# Swapping side chains on a nanobody against Sphingomonas LprI

The target is a lysozyme inhibitor LprI N-terminal domain-containing protein from Sphingomonas.

Target sequence: MCRDDGLAALDRQMASVYGSAVADADDSQRYILRQTARRFYAFRDNCGSAACIAGAYRDRISEIRDIMNGDWTPPR

Starting nanobody and first reference, numbered sequentially: QVQLQESGGGLVQAGGSLRLSCAASGNTYRIYLMGWYRQAPGKERELVASITRGGITFYADSVKGRFTISRDNAKNTVYLQMNSLKPEDTAVYYCAASRRGFWLDVLSDDTDFDYWGQGTQVTVSS

Predicted complex (target, then binder):
Amino acid sequence: MCRDDGLAALDRQMASVYGSAVADADDSQRYILRQTARRFYAFRDNCGSAACIAGAYRDRISEIRDIMNGDWTPPR
Amino acid sequence: QVQLQESGGGLVQAGGSLRLSCAASGNTYRIYLMGWYRQAPGKERELVASITRGGITFYADSVKGRFTISRDNAKNTVYLQMNSLKPEDTAVYYCAASRRGFWLDVLSDDTDFDYWGQGTQVTVSS
Repeated sequence: MCRDDGLAALDRQMASVYGSAVADADDSQRYILRQTARRFYAFRDNCGSAACIAGAYRDRISEIRDIMNGDWTPPR
Repeated sequence: QVQLQESGGGLVQAGGSLRLSCAASGNTYRIYLMGWYRQAPGKERELVASITRGGITFYADSVKGRFTISRDNAKNTVYLQMNSLKPEDTAVYYCAASRRGFWLDVLSDDTDFDYWGQGTQVTVSS
């Protein structure tokens, strides 16, 4: 078992939140969910530390929820 | 409407330490990015450090290794621990907050912050 059990828990949480979001999403939300997912993985894969990765997961979970609540603001 | 209140500024000898706090109140729902800027007399305001809701941090090169930003999301409060202070760190320090959540692009630009504090003076004597 990897010492990053906290990261594995965050990954499972994000996967659950994302899956529920996709199931409930309209076409516009689904498009946004997919585009923001690509951005998230690109950022995560360039993190240099477990702390960066954990922060990225926490920020992503909040982002998915904001998209579904209509509170998400596109990047400039 | 969000209000930001800084505290912890003061006069300190070079090599010393200070800890700044900034508490957000009002409609603090979904504050994503919080940070600290500083402005010395005759200079432009510059980003010192920022932190996302999820804990991702950014530091200006001039403070890396000496300053640490941290955040208590339950209290909507951000902290700046300033160690190994230099006279060049003398400035008014401003707390800032934003509702927008951008990954890489927003961590370095003060135009992305929606709310600002009044500022707290930090003076580092030689």

All structures and binding outcomes here are computed predictions, not measurements.

## Y32K

What happens when CDR1 trades a tyrosine for lysine?

Prediction: Y32K is a better predicted binder. The tyrosine lies against the target's D59 and hydrogen-bonds to it, whereas lysine forms a salt bridge with the target's D66. A flexible, positive side chain seems to suit this acidic patch. The mutant becomes the reference.

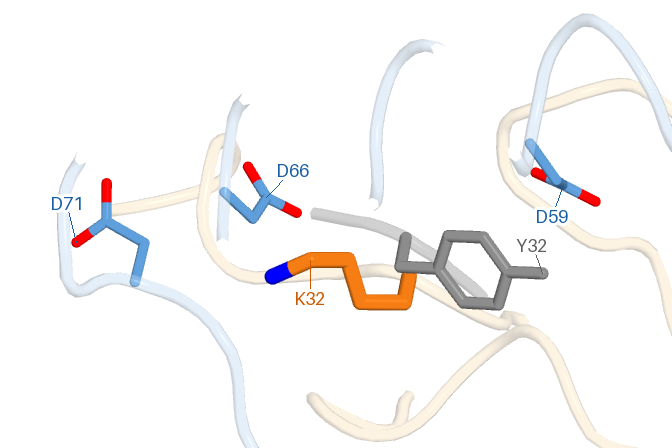
Y32K near the target's D59, D66 and D71, with the old side chain gray, the new one orange and target residues blue. In every panel, a dashed line is a polar contact in that particular model; the text follows the consensus of the predictions, so the two can differ.

## F102L

Does CDR3 need an aromatic ring at position 102?

Prediction: F102L leaves computed binding about level. Phenylalanine rests on the target's D59, and leucine on its P75. The binder's W103 picks up the target's D59 and F43 as L104 leaves F43, so the loop may simply be redistributing contacts. F102 stays.

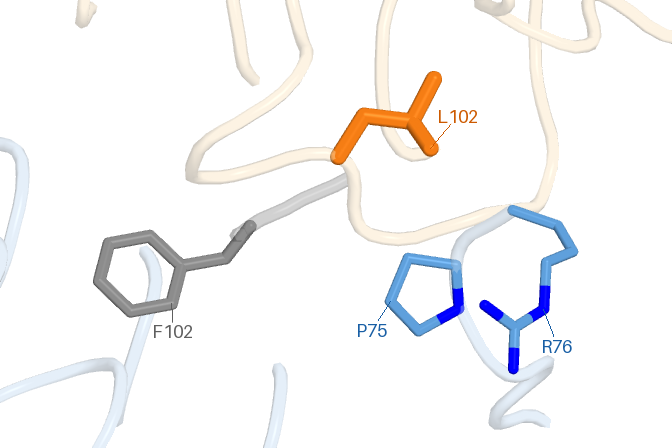
F102L near the target's P75 and R76, with the old binder laid onto the new pose.

## G54N

What does adding a side chain at CDR2's glycine do?

Prediction: G54N is a predicted loss. Glycine hydrogen-bonds through its backbone to the target's R58 and D59. Asparagine adds packing and side-chain bonds to the target's D59 and S62, but drops the backbone bond to R58. That bond, or glycine's conformational freedom, may be worth more than the additions.

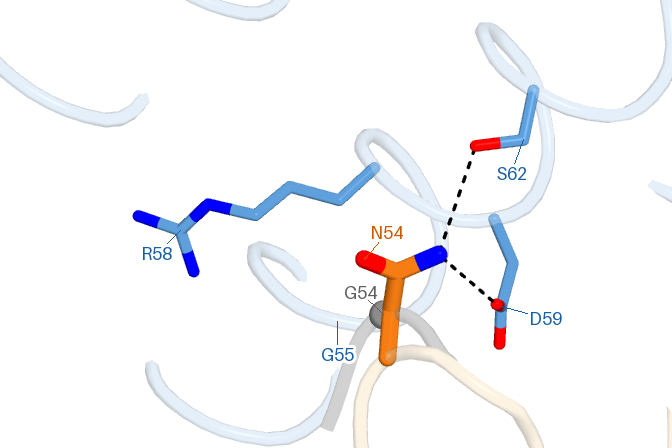
G54N beside the target's G55, R58, D59 and S62.

## I56T

How does a polar side chain fare at position 56 in CDR2?

Prediction: I56T makes a poorer predicted binder. Isoleucine covers the target's F43, G55 and A56. Threonine keeps only F43 and hydrogen-bonds to the target's D59. A hydroxyl is probably a poor match for this nonpolar patch, even with a bonding partner nearby.

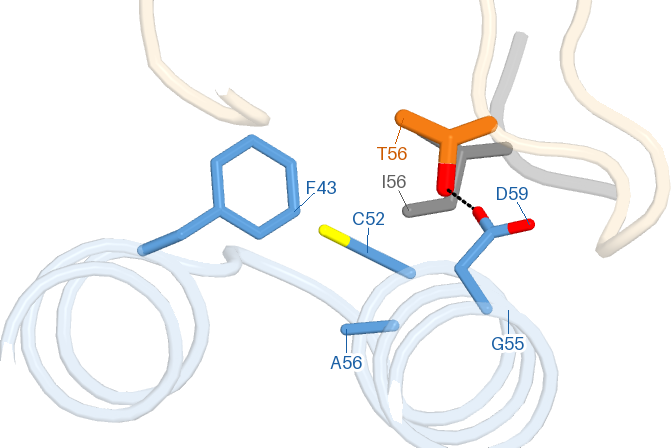
I56T with the target's F43, G55, A56 and D59.

## I56V

What about valine at the same position?

Prediction: I56V brings a predicted gain. Valine gives up the target's A56 but holds F43 and G55. Elsewhere, the binder's D105 gains a salt bridge to the target's R39, and the binder's R100 no longer crowds the like-charged target R76. The similarly sized threonine also gains that bridge, so valine's nonpolar character likely matters. This is the new reference.

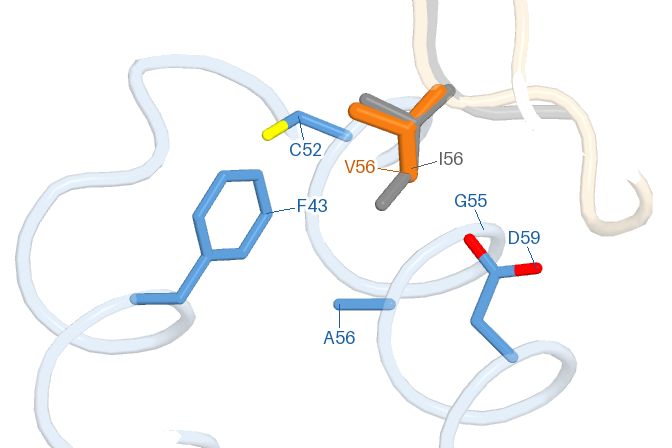
I56V with the target's F43, G55, A56 and D59.

## T52N

Can asparagine stand in for threonine in CDR2?

Prediction: T52N causes a large predicted loss. Threonine sits against the target's D59 and hydrogen-bonds to it. With asparagine, the nanobody cannot be placed reliably, so there are no new contacts to interpret. The longer amide may not fit where a short hydroxyl does.

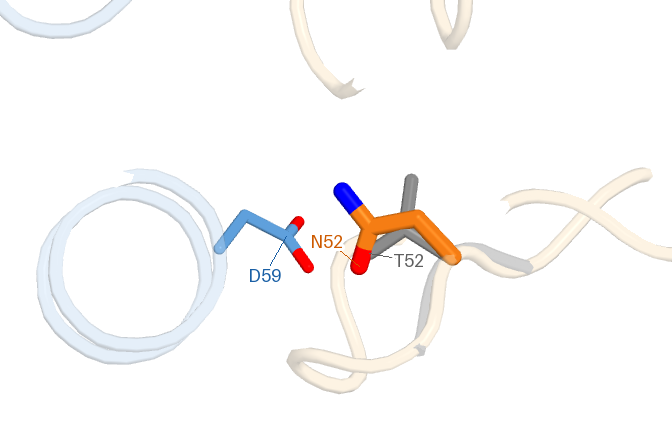
T52N near the target's D59, with the mutant laid onto the earlier pose.

## R53Y

What if the neighboring arginine becomes tyrosine?

Prediction: R53Y makes no real difference to modelled binding. Arginine's salt bridge to the target's D66 gives way to ring packing on the target's S62. The binder's R30 switches from the target's D71 to D66, perhaps compensating. The reference keeps R53.

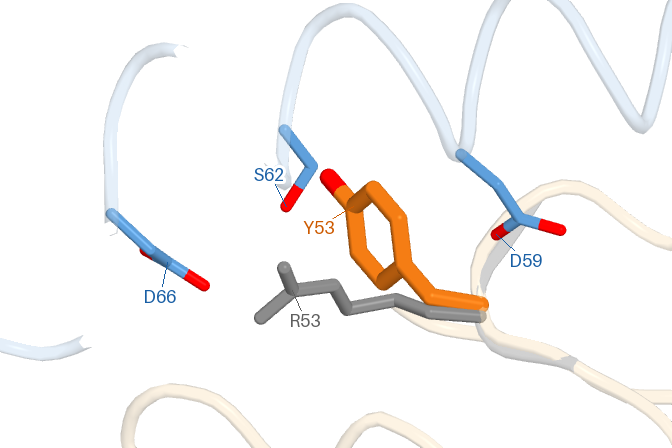
R53Y among the target's D59, S62 and D66.

## R100G/F102L

How do two smaller side chains in CDR3 work together?

Prediction: R100G/F102L is a much poorer predicted binder. Arginine hydrogen-bonds to the backbone of the target's P74, while glycine only grazes T73. Position 102 leaves the target's D59 and finds no lasting partner. F102L alone is neutral in an earlier reference, which casts suspicion on R100G, though the combination could be responsible.

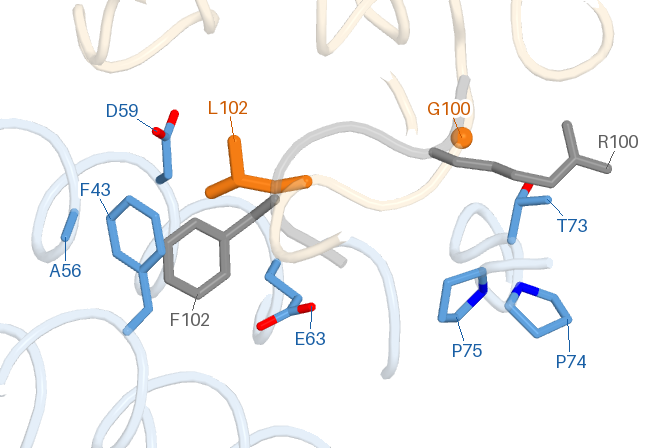
R100G/F102L with the target's F43, D59, E63, T73, P74 and P75.

## V56G

What happens with no side chain at position 56?

Prediction: The predicted loss from V56G is large. Valine covers the target's F43 and G55, and with glycine no dependable binding pose emerges. Taken with isoleucine and threonine, this suggests that the site needs some nonpolar bulk, with valine supplying the best amount.

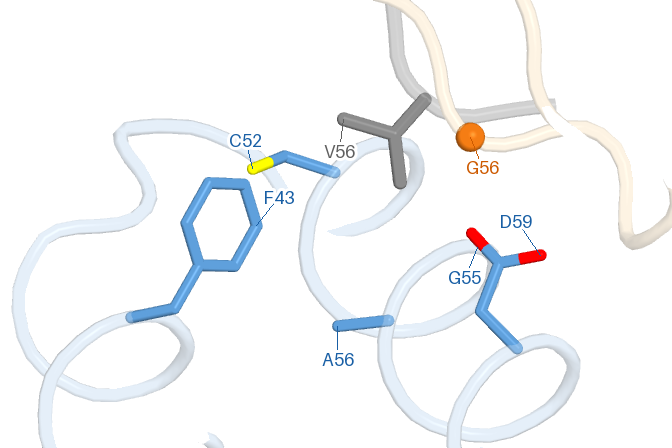
V56G beside the target's F43, G55 and A56.

## K32Y

How does the original tyrosine fare with V56 in place?

Prediction: K32Y is a poorer predicted binder. Lysine's salt bridge to the target's D66 disappears, and tyrosine makes no stable contact. The binder's R30 takes up D66, apparently without making up the difference, while its D105 loses the bridge to the target's R39.

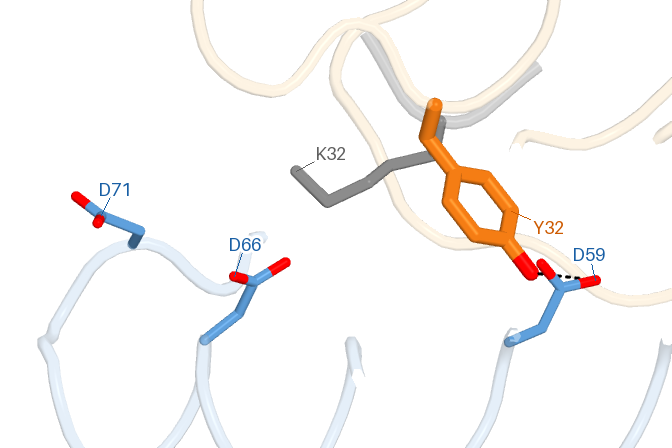
K32Y near the target's D59, D66 and D71.

## F102H

What does a polar ring do at position 102?

Prediction: With F102H, expected binding is essentially unchanged. Packing on the target's D59 becomes a glancing touch on its E63. The binder's W103 again shifts, leaving the target's T36 and W72 for F40 and F43. Position 102 appears tolerant, and the reference stands.

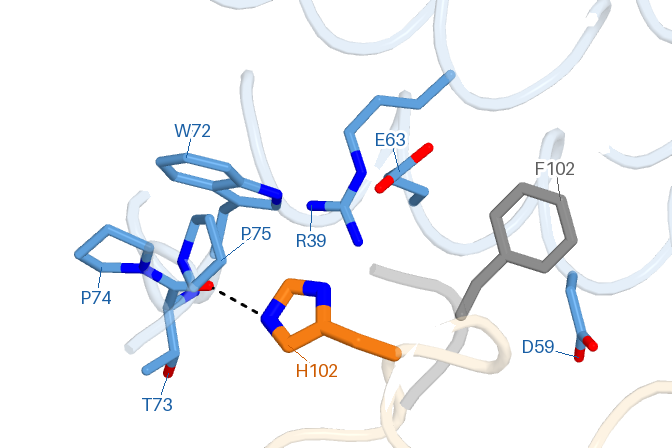
F102H with target residues including D59, E63, W72 and P75.

## R99M

Does the charge at position 99 in CDR3 matter?

Prediction: R99M gives neither a predicted gain nor a loss. Neither arginine nor methionine holds on to the target, which probably explains the indifference. R99 stays.

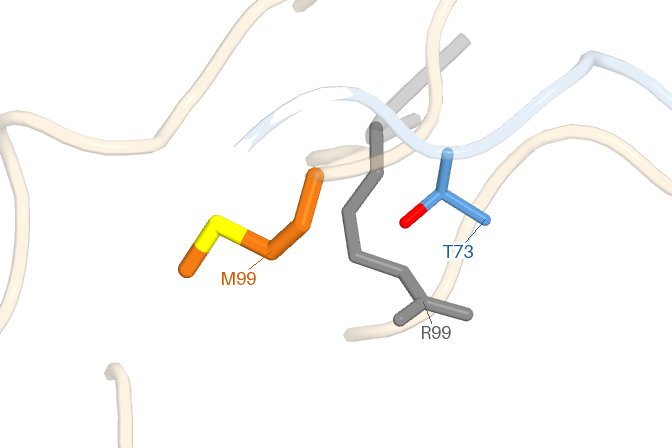
R99M with the target's T73.

## R30N/T52D

What follows from removing a positive charge in CDR1 and adding a negative one in CDR2?

Prediction: R30N/T52D is a far poorer predicted binder. In the reference, R30 forms a salt bridge with the target's D71 and T52 bonds to its D59. The mutant has no trustworthy pose. Aspartate would plausibly repel D59, but the two swaps' effects cannot be separated.

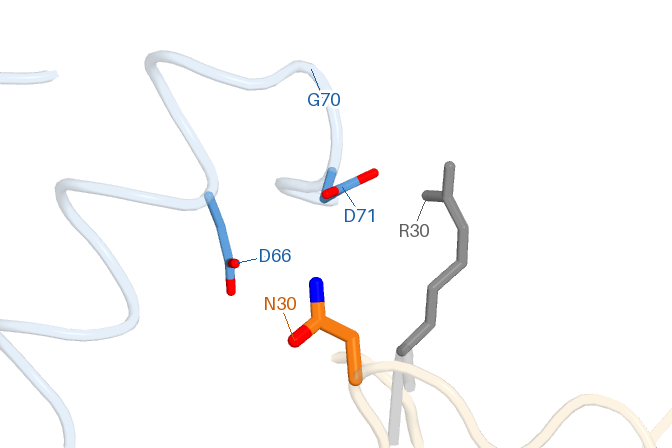
R30N near the target's D66, G70 and D71, with the mutant laid onto the earlier pose.

## G101Y

What does a large ring do in place of CDR3's G101?

Prediction: G101Y is a predicted gain. Glycine has no regular partner, but tyrosine nestles against the target's S62, E63, D66 and W72. It also hydrogen-bonds to D66 and to the backbone of S62 and E63. It seems to fill unused space while satisfying the polar groups around it, and the mutant becomes the reference.

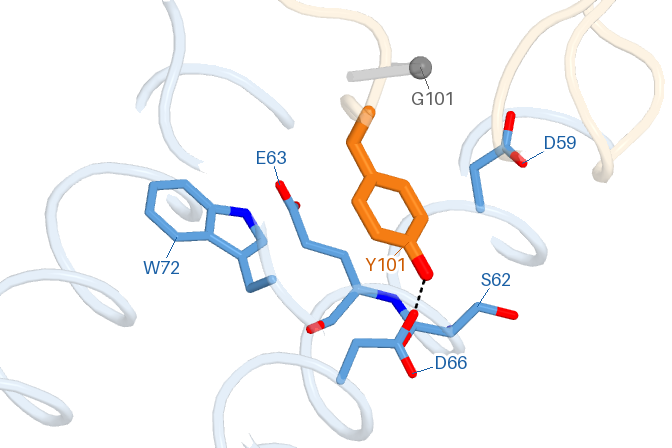
G101Y among the target's S62, E63, D66 and W72.

## R53S

Can position 53 manage with a small side chain?

Prediction: R53S leads to a predicted loss. In this reference arginine only brushes the target's D59 and D66, and serine brushes D59. The larger change is at the binder's Y101, which loses its packing on the target's S62 and both backbone bonds. Since tyrosine at 53 is tolerated earlier, bulk here may help organize neighboring residues.

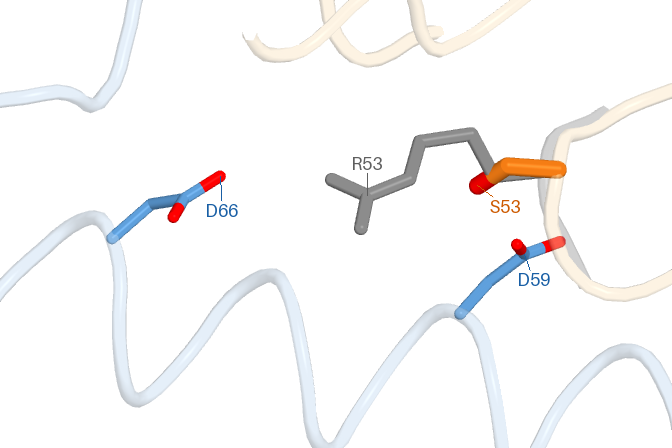
R53S near the target's D59 and D66.

## K32H/D114W

What if two charged residues, in CDR1 and CDR3, become aromatic?

Prediction: K32H/D114W produces a large predicted loss. Two salt bridges vanish, from K32 to the target's D66 and from D114 to its R76. Histidine finds no consistent partner, and tryptophan leans on the target's T73. Packing apparently cannot replace the charge pairs, though each swap's share is unknown.

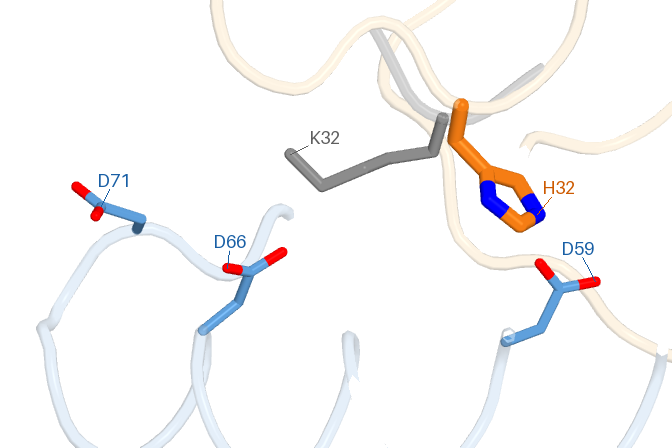
K32H near the target's D59, D66 and D71.

## Y101F

What does the hydroxyl of Y101 contribute?

Prediction: Y101F is a poorer predicted binder. Phenylalanine loses all of tyrosine's hydrogen bonds, and its ring leaves the target's S62, E63, D66 and W72 for D59. The hydroxyl therefore appears to hold the ring in its site.

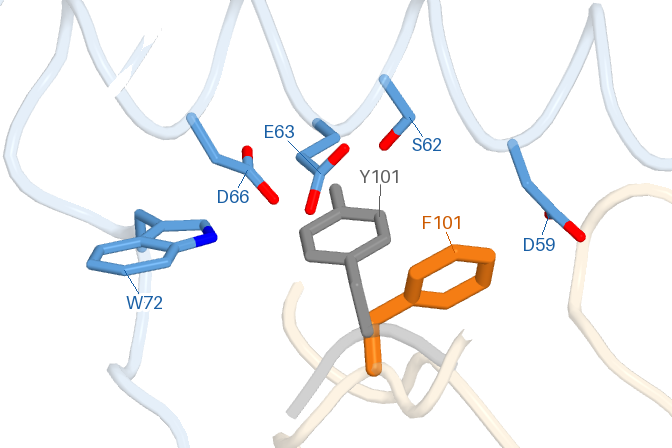
Y101F among the target's D59, S62, E63, D66 and W72.

## T52S/L104G

What comes of trimming one side chain in CDR2 and another in CDR3?

Prediction: T52S/L104G is a better predicted binder. Serine preserves threonine's hydrogen bond to the target's D59. Glycine gives up most of leucine's contact with the target's F43, and the binder's F58 leaves F43 too. These contacts do not explain the gain, and neither swap is tested alone. Both enter the reference.

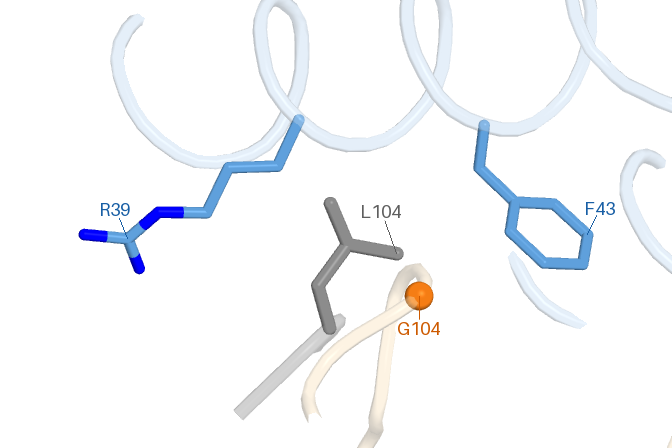
L104G near the target's R39 and F43.

## K32Y with S52, Y101 and G104

How does tyrosine at position 32 fare in this reference?

Prediction: K32Y brings a large predicted loss. Lysine now both pairs with the target's D66 and bonds to the backbone of its D71, whereas tyrosine merely rests on D59. The binder's R53 also loses its bridge to D66, and a new bridge from the binder's R30 to D71 does not seem to compensate. K32 stays.

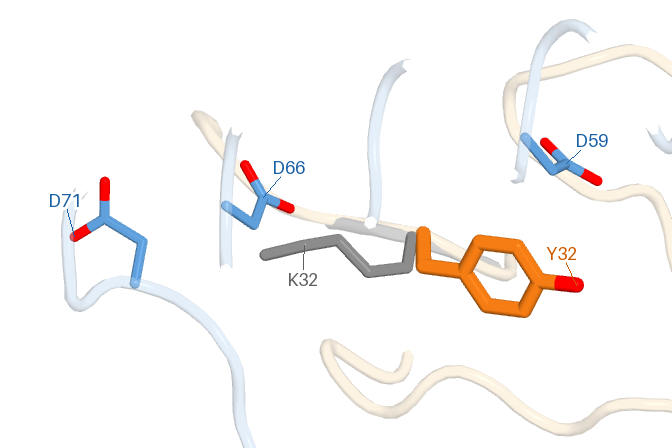
K32Y with the target's D59, D66 and D71.

## The resulting design

The best design is Y32K/T52S/I56V/G101Y/L104G, a far better predicted binder than the start, with a confidently modelled interface.

Final sequence: QVQLQESGGGLVQAGGSLRLSCAASGNTYRIKLMGWYRQAPGKERELVASISRGGVTFYADSVKGRFTISRDNAKNTVYLQMNSLKPEDTAVYYCAASRRYFWGDVLSDDTDFDYWGQGTQVTVSS

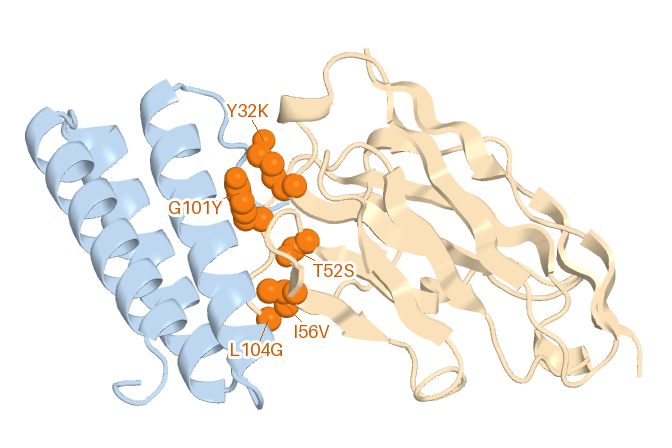
The final complex, with the target pale blue, the binder pale orange and side chains that differ from the start as orange spheres.

## What this target wants

The predictions favor positive charge and hydrogen bonding along the target's acidic helix face. Around the target's D66, the binder does best with lysine at 32, a large residue such as arginine at 53, and tyrosine, hydroxyl included, at 101. The target's D59 is best met by a short hydroxyl side chain at binder position 52 and the backbone of a glycine at 54.

The target's F43 and G55 favor a compact nonpolar residue at binder position 56, with valine the best tried. The binder's W103, never swapped, spreads across the target's R39, F40, F43, A56, D59, R60 and E63. At the target's tail, the binder's R100 bonds to the P74 backbone, while its T111 and D114 engage R76. Binder positions 99 and 102 tolerate the single swaps tried.

In the binder, the predictions argue against tyrosine at 32, asparagine at 52 or 54, serine at 53, threonine or glycine at 56, and phenylalanine at 101. Aspartate at 52 and removing the charges at 30, 100 or 114 also look risky, though that evidence comes only from paired swaps.